# Nanobody replacements against a DUF2017 protein

The target is a DUF2017 domain-containing protein from Verrucomicrobiota.

Target sequence, possibly a single domain: MRQIEIRLDPALVESLLETINPILEKLESELASPAEFPDEDEILEDFWKSDLLNSQREEMAVIASLFDEDFMQSGRAMIEPQDMDKVIRACSAIRLKLRDTMLGPLSDKQLEEGDLEGLEWTDELQIGYAAYALFASLQELIVSQMSGPGTEEKDPDGLDWGPEDEDLEDER

Starting nanobody, numbered sequentially along the chain: QVQLVESGGGLVQAGGSLRLSCAASGSIARMLTVGWYRQAPGKQRELVAAIILPVTITYADSVKGRFTLSRDNAKNTVYLQMNSLKPEDTAVYYCNVENVLEYWGQGTQVTVSS

The two are predicted to dock like this:
Amino acid sequence: MRQIEIRLDPALVESLLETINPILEKLESELASPAEFPDEDEILEDFWKSDLLNSQREEMAVIASLFDEDFMQSGRAMIEPQDMDKVIRACSAIRLKLRDTMLGPLSDKQLEEGDLEGLEWTDELQIGYAAYALFASLQELIVSQMSGPGTEEKDPDGLDWGPEDEDLEDER
Amino acid sequence: QVQLVESGGGLVQAGGSLRLSCAASGSIARMLTVGWYRQAPGKQRELVAAIILPVTITYADSVKGRFTLSRDNAKNTVYLQMNSLKPEDTAVYYCNVENVLEYWGQGTQVTVSS
Repeated sequence: MRQIEIRLDPALVESLLETINPILEKLESELASPAEFPDEDEILEDFWKSDLLNSQREEMAVIASLFDEDFMQSGRAMIEPQDMDKVIRACSAIRLKLRDTMLGPLSDKQLEEGDLEGLEWTDELQIGYAAYALFASLQELIVSQMSGPGTEEKDPDGLDWGPEDEDLEDER
Repeated sequence: QVQLVESGGGLVQAGGSLRLSCAASGSIARMLTVGWYRQAPGKQRELVAAIILPVTITYADSVKGRFTLSRDNAKNTVYLQMNSLKPEDTAVYYCNVENVLEYWGQGTQVTVSS
């Protein structure tokens, strides 16, 4: 049985979670990604949304269980194999909601590449970005472990760093 | 998986300066903390300086005003500029980065002579 152990500073995590709590509360009552139900049947739409939301709430409960009292004392948590997919989906939901709300001033390129130079950091933006990075790192860790210990998942095209994208330049 | 390699240590006279570098084999842009610890012989490893993502920097009281921590995400490198060095700064300095895992370098020796 392969578990994933994570280690984080409990005080940092507590601060991040307290600050993004409004985001987490929204995810209990609304989907992170807009659901478009193309049918006019309001009853079917209600079941559809309720089912999707129930799944999201279960996923959020799983990720919340990682940061329990034991984590707050030790800074360590274990992710069980059966929970890995739920944790990944919860991370995605939190990141999407953060992008739509607290991280609105940041471009997708800044978020993807971590190019933070020249930004004016408010406290809210700092904490929102740190929370985003936490959940991105957690998701990336789990995905790497699902690909197997000896085989790293390759970029599908393998050419993301091709000549047209420019390698790192000496001065940039 | 990230590997860290420190450089820039050495022998220096009191009052002198050194710049430590830590090159990472992968991206450090989204690490929740990046920084430096040190361990003198017979002492516990102690925090010297850390950047808490994105821009919050904390320093040990003993080095405030003398040491400056910075990073260059494009080069995946963390720097510690150490000025006004004292014999008490003599230690092995370790680079550290953390996200949901913790990564350490091998350490670089800094020796400050009287």

All structures and binding changes here are computed predictions, not laboratory measurements.

## Contacts across the three binding loops

What does R30Q+V55E, in CDR1 and CDR2, do to the starting design? The mutant ranks far worse, so the start remains the current lead. In the lead, binder R30 forms a salt bridge with target E140 and hydrogen-bonds to the backbone of target E112, while binder V55 rests against target W121 and Q126. The mutant cannot be placed reliably. Losing the salt bridge or putting an acid beside the tryptophan could each be costly.

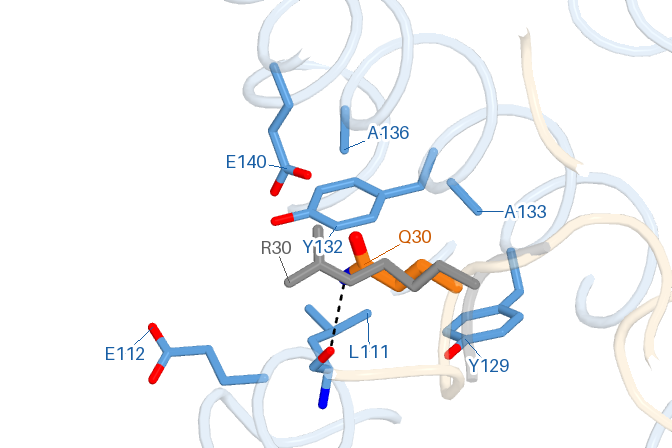
R30Q near target E112 and E140, with the old side chain gray, the new one orange and target residues blue. Throughout, dashed lines are the polar contacts of just the one model drawn; the text goes by what most predictions agree on, which may be fewer bonds.

How does V55W+V100D, in CDR2 and CDR3, fare? It is predicted to bind far more weakly and is dropped. Binder V100 sits among target I6, L8, S137, L138 and L141, its backbone hydrogen-bonded to that of target R7. The mutant has no dependable binding mode. Aspartate probably suits this largely nonpolar pocket poorly, though the bulky tryptophan at binder position 55 may share the blame.

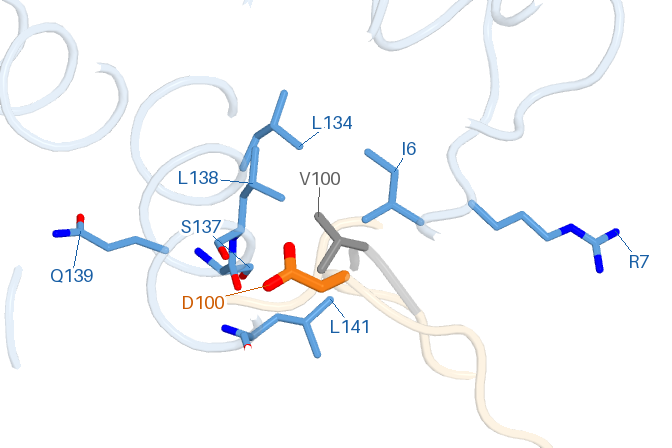
V100D, laid onto the earlier design's pose, with target I6, R7, L138 and L141.

What about L32E+L101Q, in CDR1 and CDR3? This pair ranks far worse and is not kept. Binder L32 touches target L12 and L134, and binder L101 touches target L141. Both replacements bring polar groups to contacts between leucines, which may be why no convincing complex emerges.

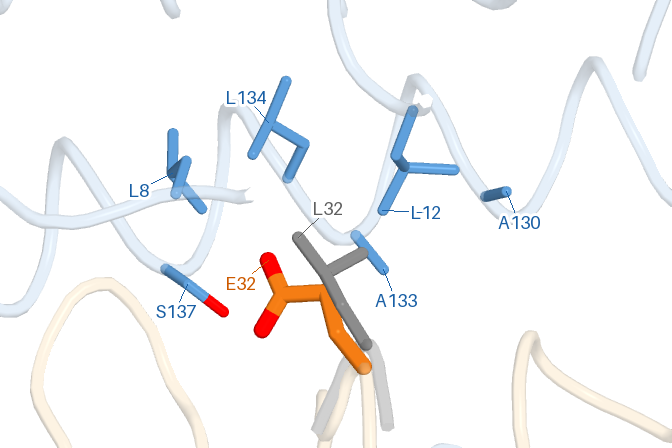
L32E with target L8, L12 and L134.

What happens with R30T alone in CDR1? Predicted binding is weaker, and the lead keeps its arginine. The mutant's placement is uncertain, but threonine is uncharged and probably too short to replace the bonds to target E112 and E140 with other contacts.

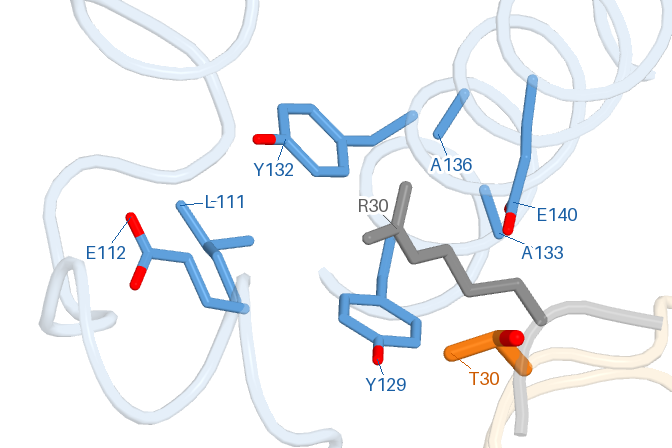
R30T with target E112, Y129 and E140.

How does L53I+L101F, in CDR2 and CDR3, compare? It ranks far worse, leaving the lead unchanged. Binder L53 lies against target Y129, and binder L101 against target L141. Both replacements are hydrophobic, so shape may be the problem: isoleucine branches nearer the backbone, and phenylalanine is larger. With no trustworthy pose, this remains a guess.

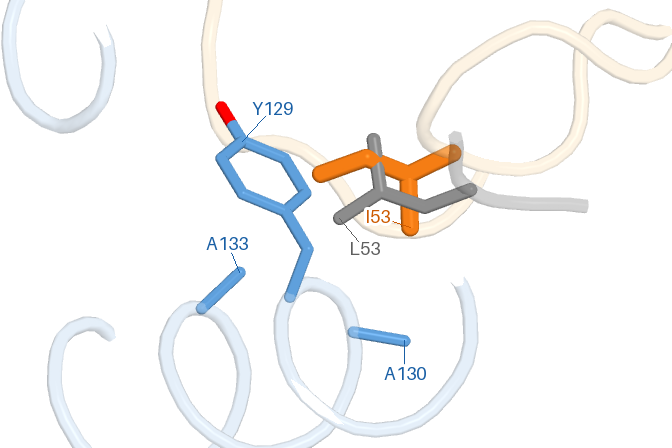
L53I with target Y129, A130 and A133.

What comes of V100M+L101M in CDR3? The mutant is predicted to bind more weakly and is set aside. Binder M100 stays in the pocket and reaches target L134, but loses target I6 and the backbone bond to target R7. Binder M101 only grazes target L141. These losses appear to outweigh a new hydrogen bond from binder N99 to target S137.

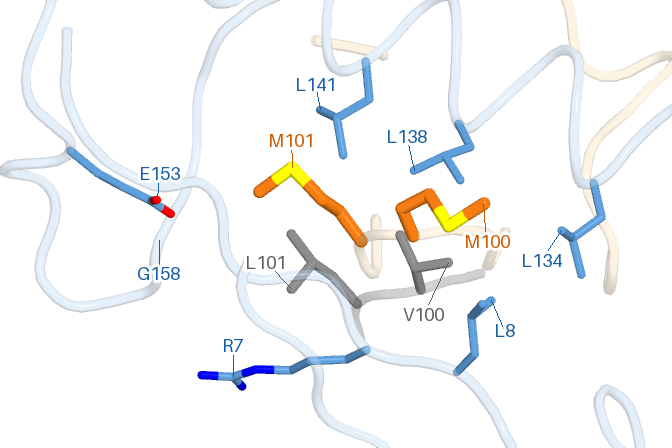
V100M+L101M with target R7, L8, L134 and L141.

Where does R30L+N99Y, in CDR1 and CDR3, land? It ranks worse and is not carried forward. Binder L30 trades the arginine's polar bonds for packing against target Y129 and A133. Binder Y99 keeps the contact with target S137, adds A133 and L134, and hydrogen-bonds to the target backbone at A130. The nanobody shifts, and its framework N73 bonds to the backbone of target G114. The new contacts may not repay the lost bonds, but they do not settle the cause.

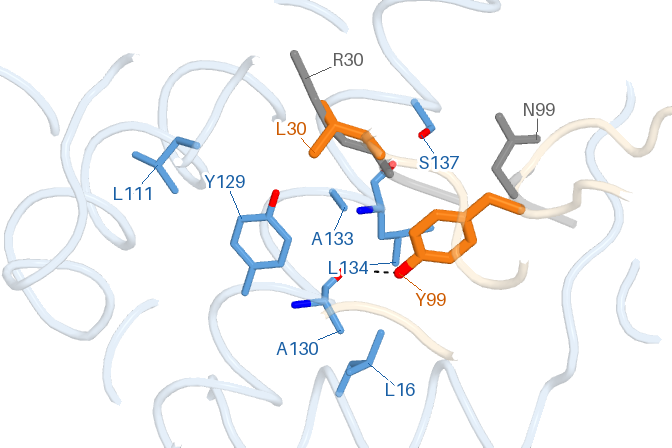
R30L+N99Y with target Y129, A130, A133 and S137.

What is the effect of V100S alone in CDR3? The mutant is predicted to bind far more weakly, so valine stays. No reliable pose results. Small, polar serine presumably cannot fill the space between the target's I6 and L8, on a strand, and its L138 and L141, on a helix.

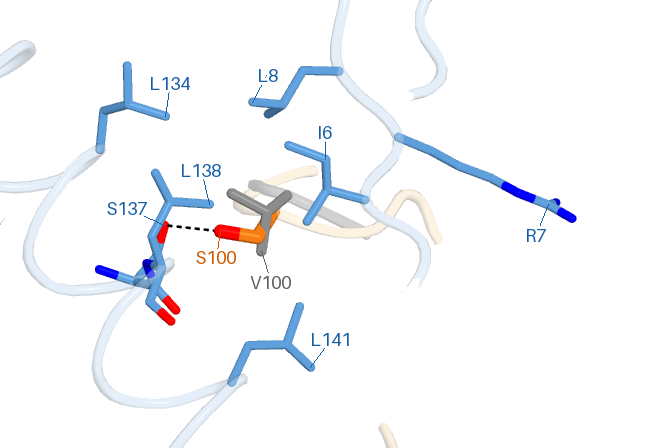
V100S with target I6, L8, L138 and L141.

And L32M+L53D, in CDR1 and CDR2? It ranks far worse and is discarded. Methionine brings a more flexible chain to the contact with target L12 and L134, while aspartate puts a charge where leucine meets target Y129. The charge seems the likelier culprit, but the replacements come together and the mutant's position is unresolved.

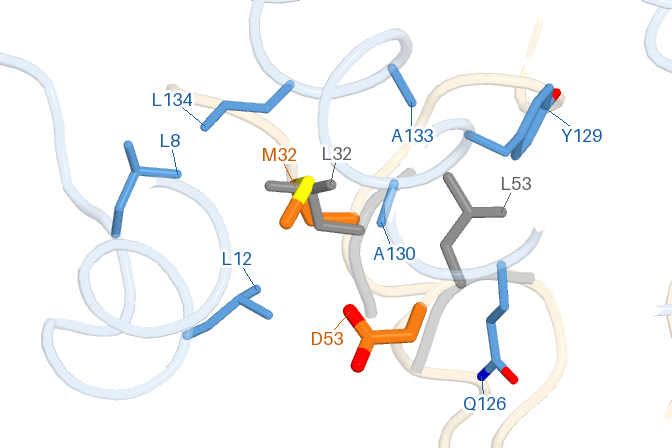
L32M+L53D with target L12, Y129 and L134.

## CDR2 and CDR1 along the target's helices

What does I52V+P54D do in CDR2? Predicted binding is far weaker, and the start is still the lead. Binder I52 only brushes target L12, whereas binder P54 nestles against target W121, Q126 and Y129. The mutant gives no credible pose. An acid is plausibly a poor partner for that aromatic patch, though I52V may contribute.

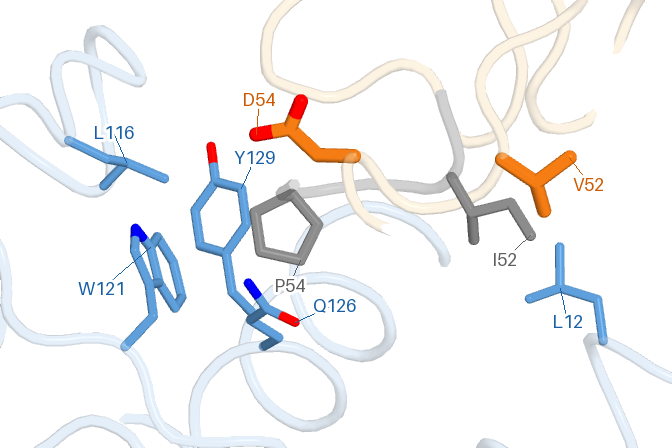
I52V+P54D with target L12, W121, Q126 and Y129.

How does R30Y+P54F, in CDR1 and CDR2, fare? It is predicted to bind more tightly and becomes the current lead. Binder Y30 gives up the bonds to target E112 and E140, instead hydrogen-bonding to the backbone of target L111 and lying against target Y129, A133 and A136. Binder F54 keeps target W121 and Y129 and exchanges Q126 for A130. The target's small alanines probably leave room for rings to lie close to the helix.

Nearby, binder L32 gains target A130, and binder L53 moves from target Y129 to L12 while forming a backbone hydrogen bond with target Q126. Binder T56 loses its own bond to that glutamine.

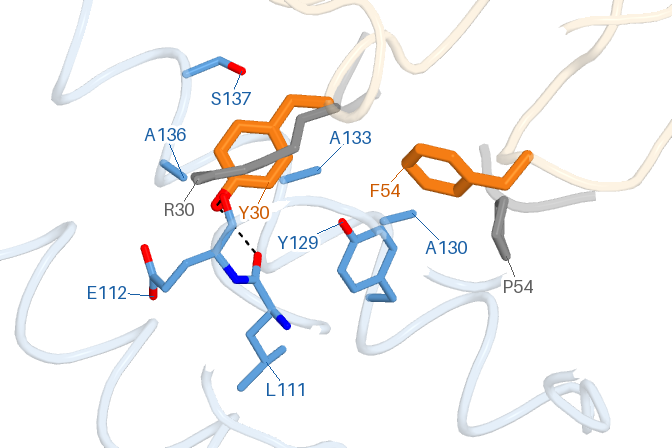
R30Y+P54F with target L111, Y129, A130, A133 and A136.

What follows from T56A in CDR2? The mutant ranks far worse than the new lead, so threonine is retained. Binder T56 makes only glancing contact with target Q126, and alanine makes no lasting contact, a difference too small to explain the result. The backbone bond from binder L53 to target Q126 also disappears, suggesting that threonine helps hold the loop's shape.

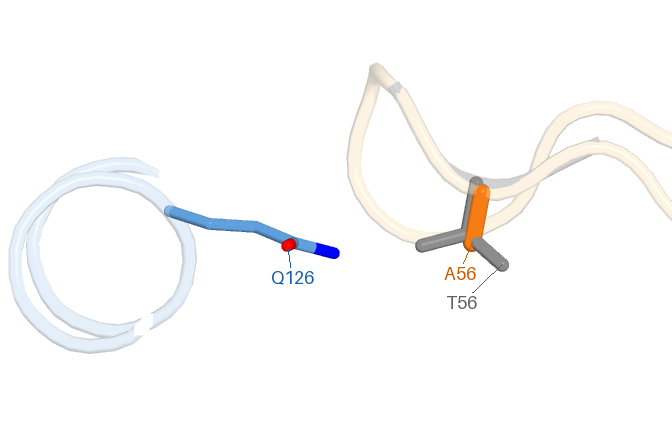
T56A with target Q126, the old binder laid onto the new pose.

## The CDR3 pocket and the CDR2 patch

What does V100I change in CDR3? Binding is predicted to weaken, and the replacement is dropped. Compared with valine in the current lead, isoleucine adds target L8 and L134 but loses target L141 and the backbone bond to target R7. Methionine here also lacks that bond, so larger side chains may push the loop away from the target's strand.

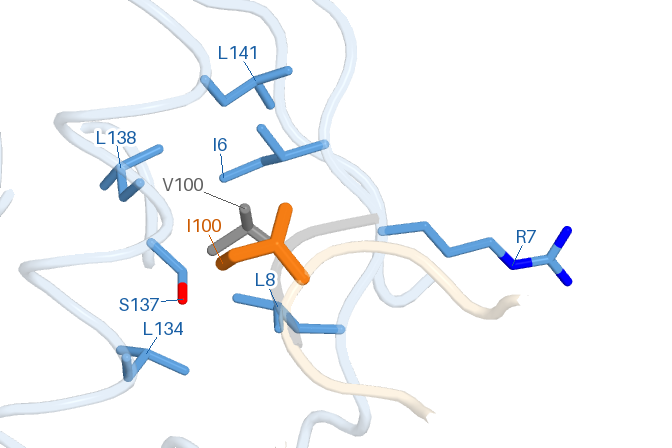
V100I with target R7, L8, L134 and L141.

Where does L53F+V55R in CDR2 land? It ranks better, and both replacements join the lead. Binder F53 keeps the leucine's contacts with target L12 and Q126, including the backbone bond, and adds target L16, I127 and A130. Binder R55 lies against target W121 and Q126, as valine does. Binder T56 regains its bond to target Q126, while binder L32 leaves target L12. Fuller hydrophobic packing by the ring is a plausible cause, but neither replacement is tested alone.

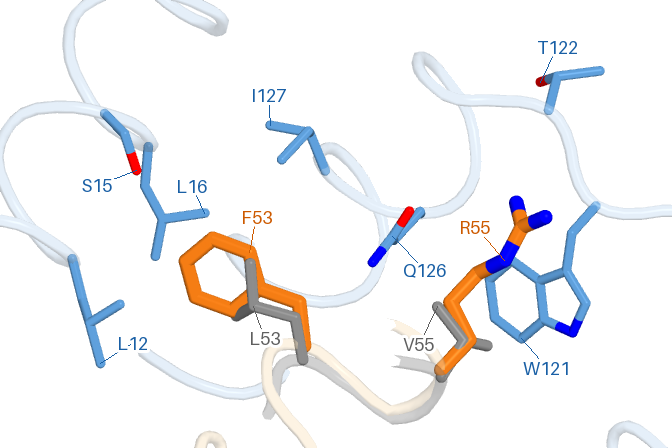
L53F+V55R with target L12, L16, W121, Q126 and I127.

What if F54P restores the original CDR2 proline? The mutant is predicted to bind far more weakly, so phenylalanine stays. In the lead, the ring covers target Y129, A130 and A133, whereas proline scarcely reaches target Q126. The nanobody shifts, its L32 swaps target A130 for L12, and the hydrogen bonds from binder Y30 to target L111 and binder F53 to target Q126 break. In this lead, F54 seems to position both CDR1 and CDR2.

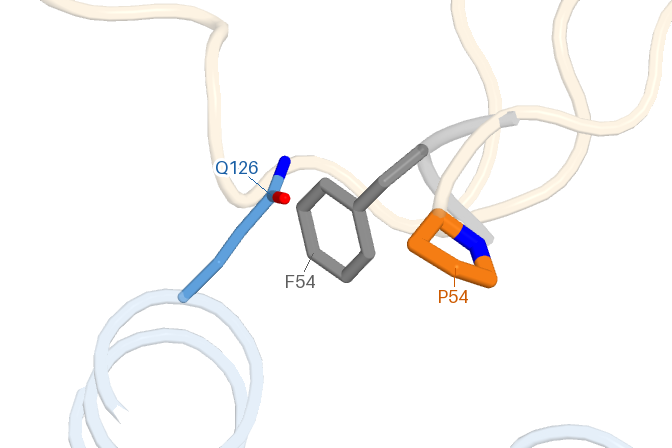
F54P with target Q126, the old binder laid onto the new pose.

How does L101V in CDR3 compare? It is predicted to bind more tightly and becomes the lead. Leucine and valine both rest against target L141, so the contacts do not explain the gain. A compact nonpolar side chain may simply suit the loop.

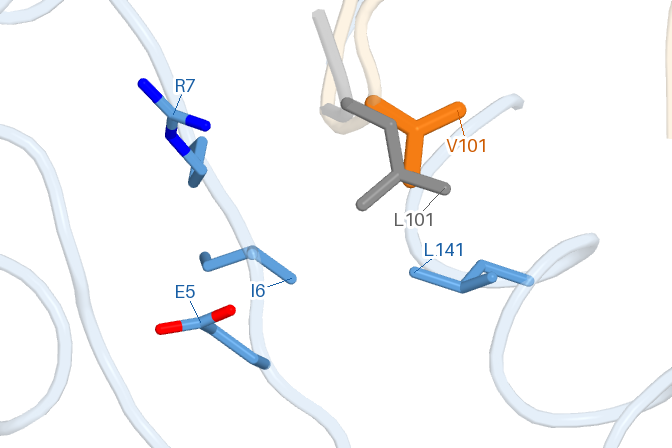
L101V with target I6, R7 and L141.

## The whole interface

The best design overall carries R30Y+L53F+P54F+V55R+L101V. It ranks far better than the start, and its interface is predicted with confidence.

Final sequence: QVQLVESGGGLVQAGGSLRLSCAASGSIAYMLTVGWYRQAPGKQRELVAAIIFFRTITYADSVKGRFTLSRDNAKNTVYLQMNSLKPEDTAVYYCNVENVVEYWGQGTQVTVSS

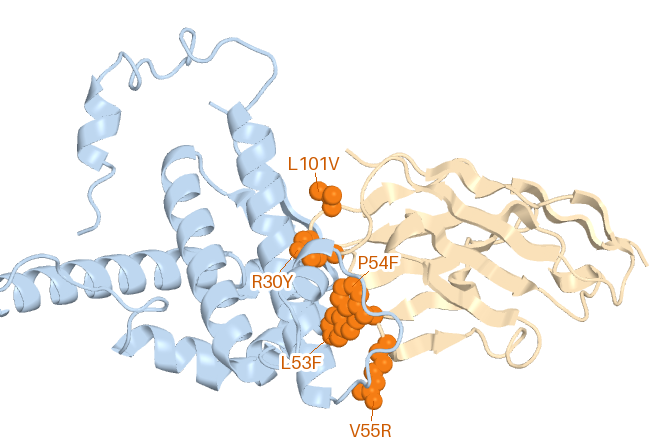
The final complex, with the target pale blue, the binder pale orange and side chains that differ from the start as orange spheres.

What does this target want from a binder? Along its helices, the predictions favor aromatic rings: binder Y30 over target Y129, Y132, A133 and A136, binder F53 against target L12, L16 and I127, and binder F54 against target W121, Y129, A130 and A133. Of these, only F54 is tested separately. Binder L32 adds nonpolar contact with target A130 and L134.

Polar contacts surround this core. Threonine is favored over alanine at binder position 56, beside target Q126. In the final model, binder R55 forms a salt bridge with target D123, binder N99 hydrogen-bonds to target A133 and S137, and binder N73 to target G114.

In CDR3, the predictions favor valine at binder position 100, where it fits the pocket while pairing with the backbone of target R7, and again at 101, against target L141. They argue against polar or larger residues at 100 and against removing the ring at 54. Acids at binder positions 32, 53, 54, 55 and 100 also look unfavorable, although each appears only alongside another replacement.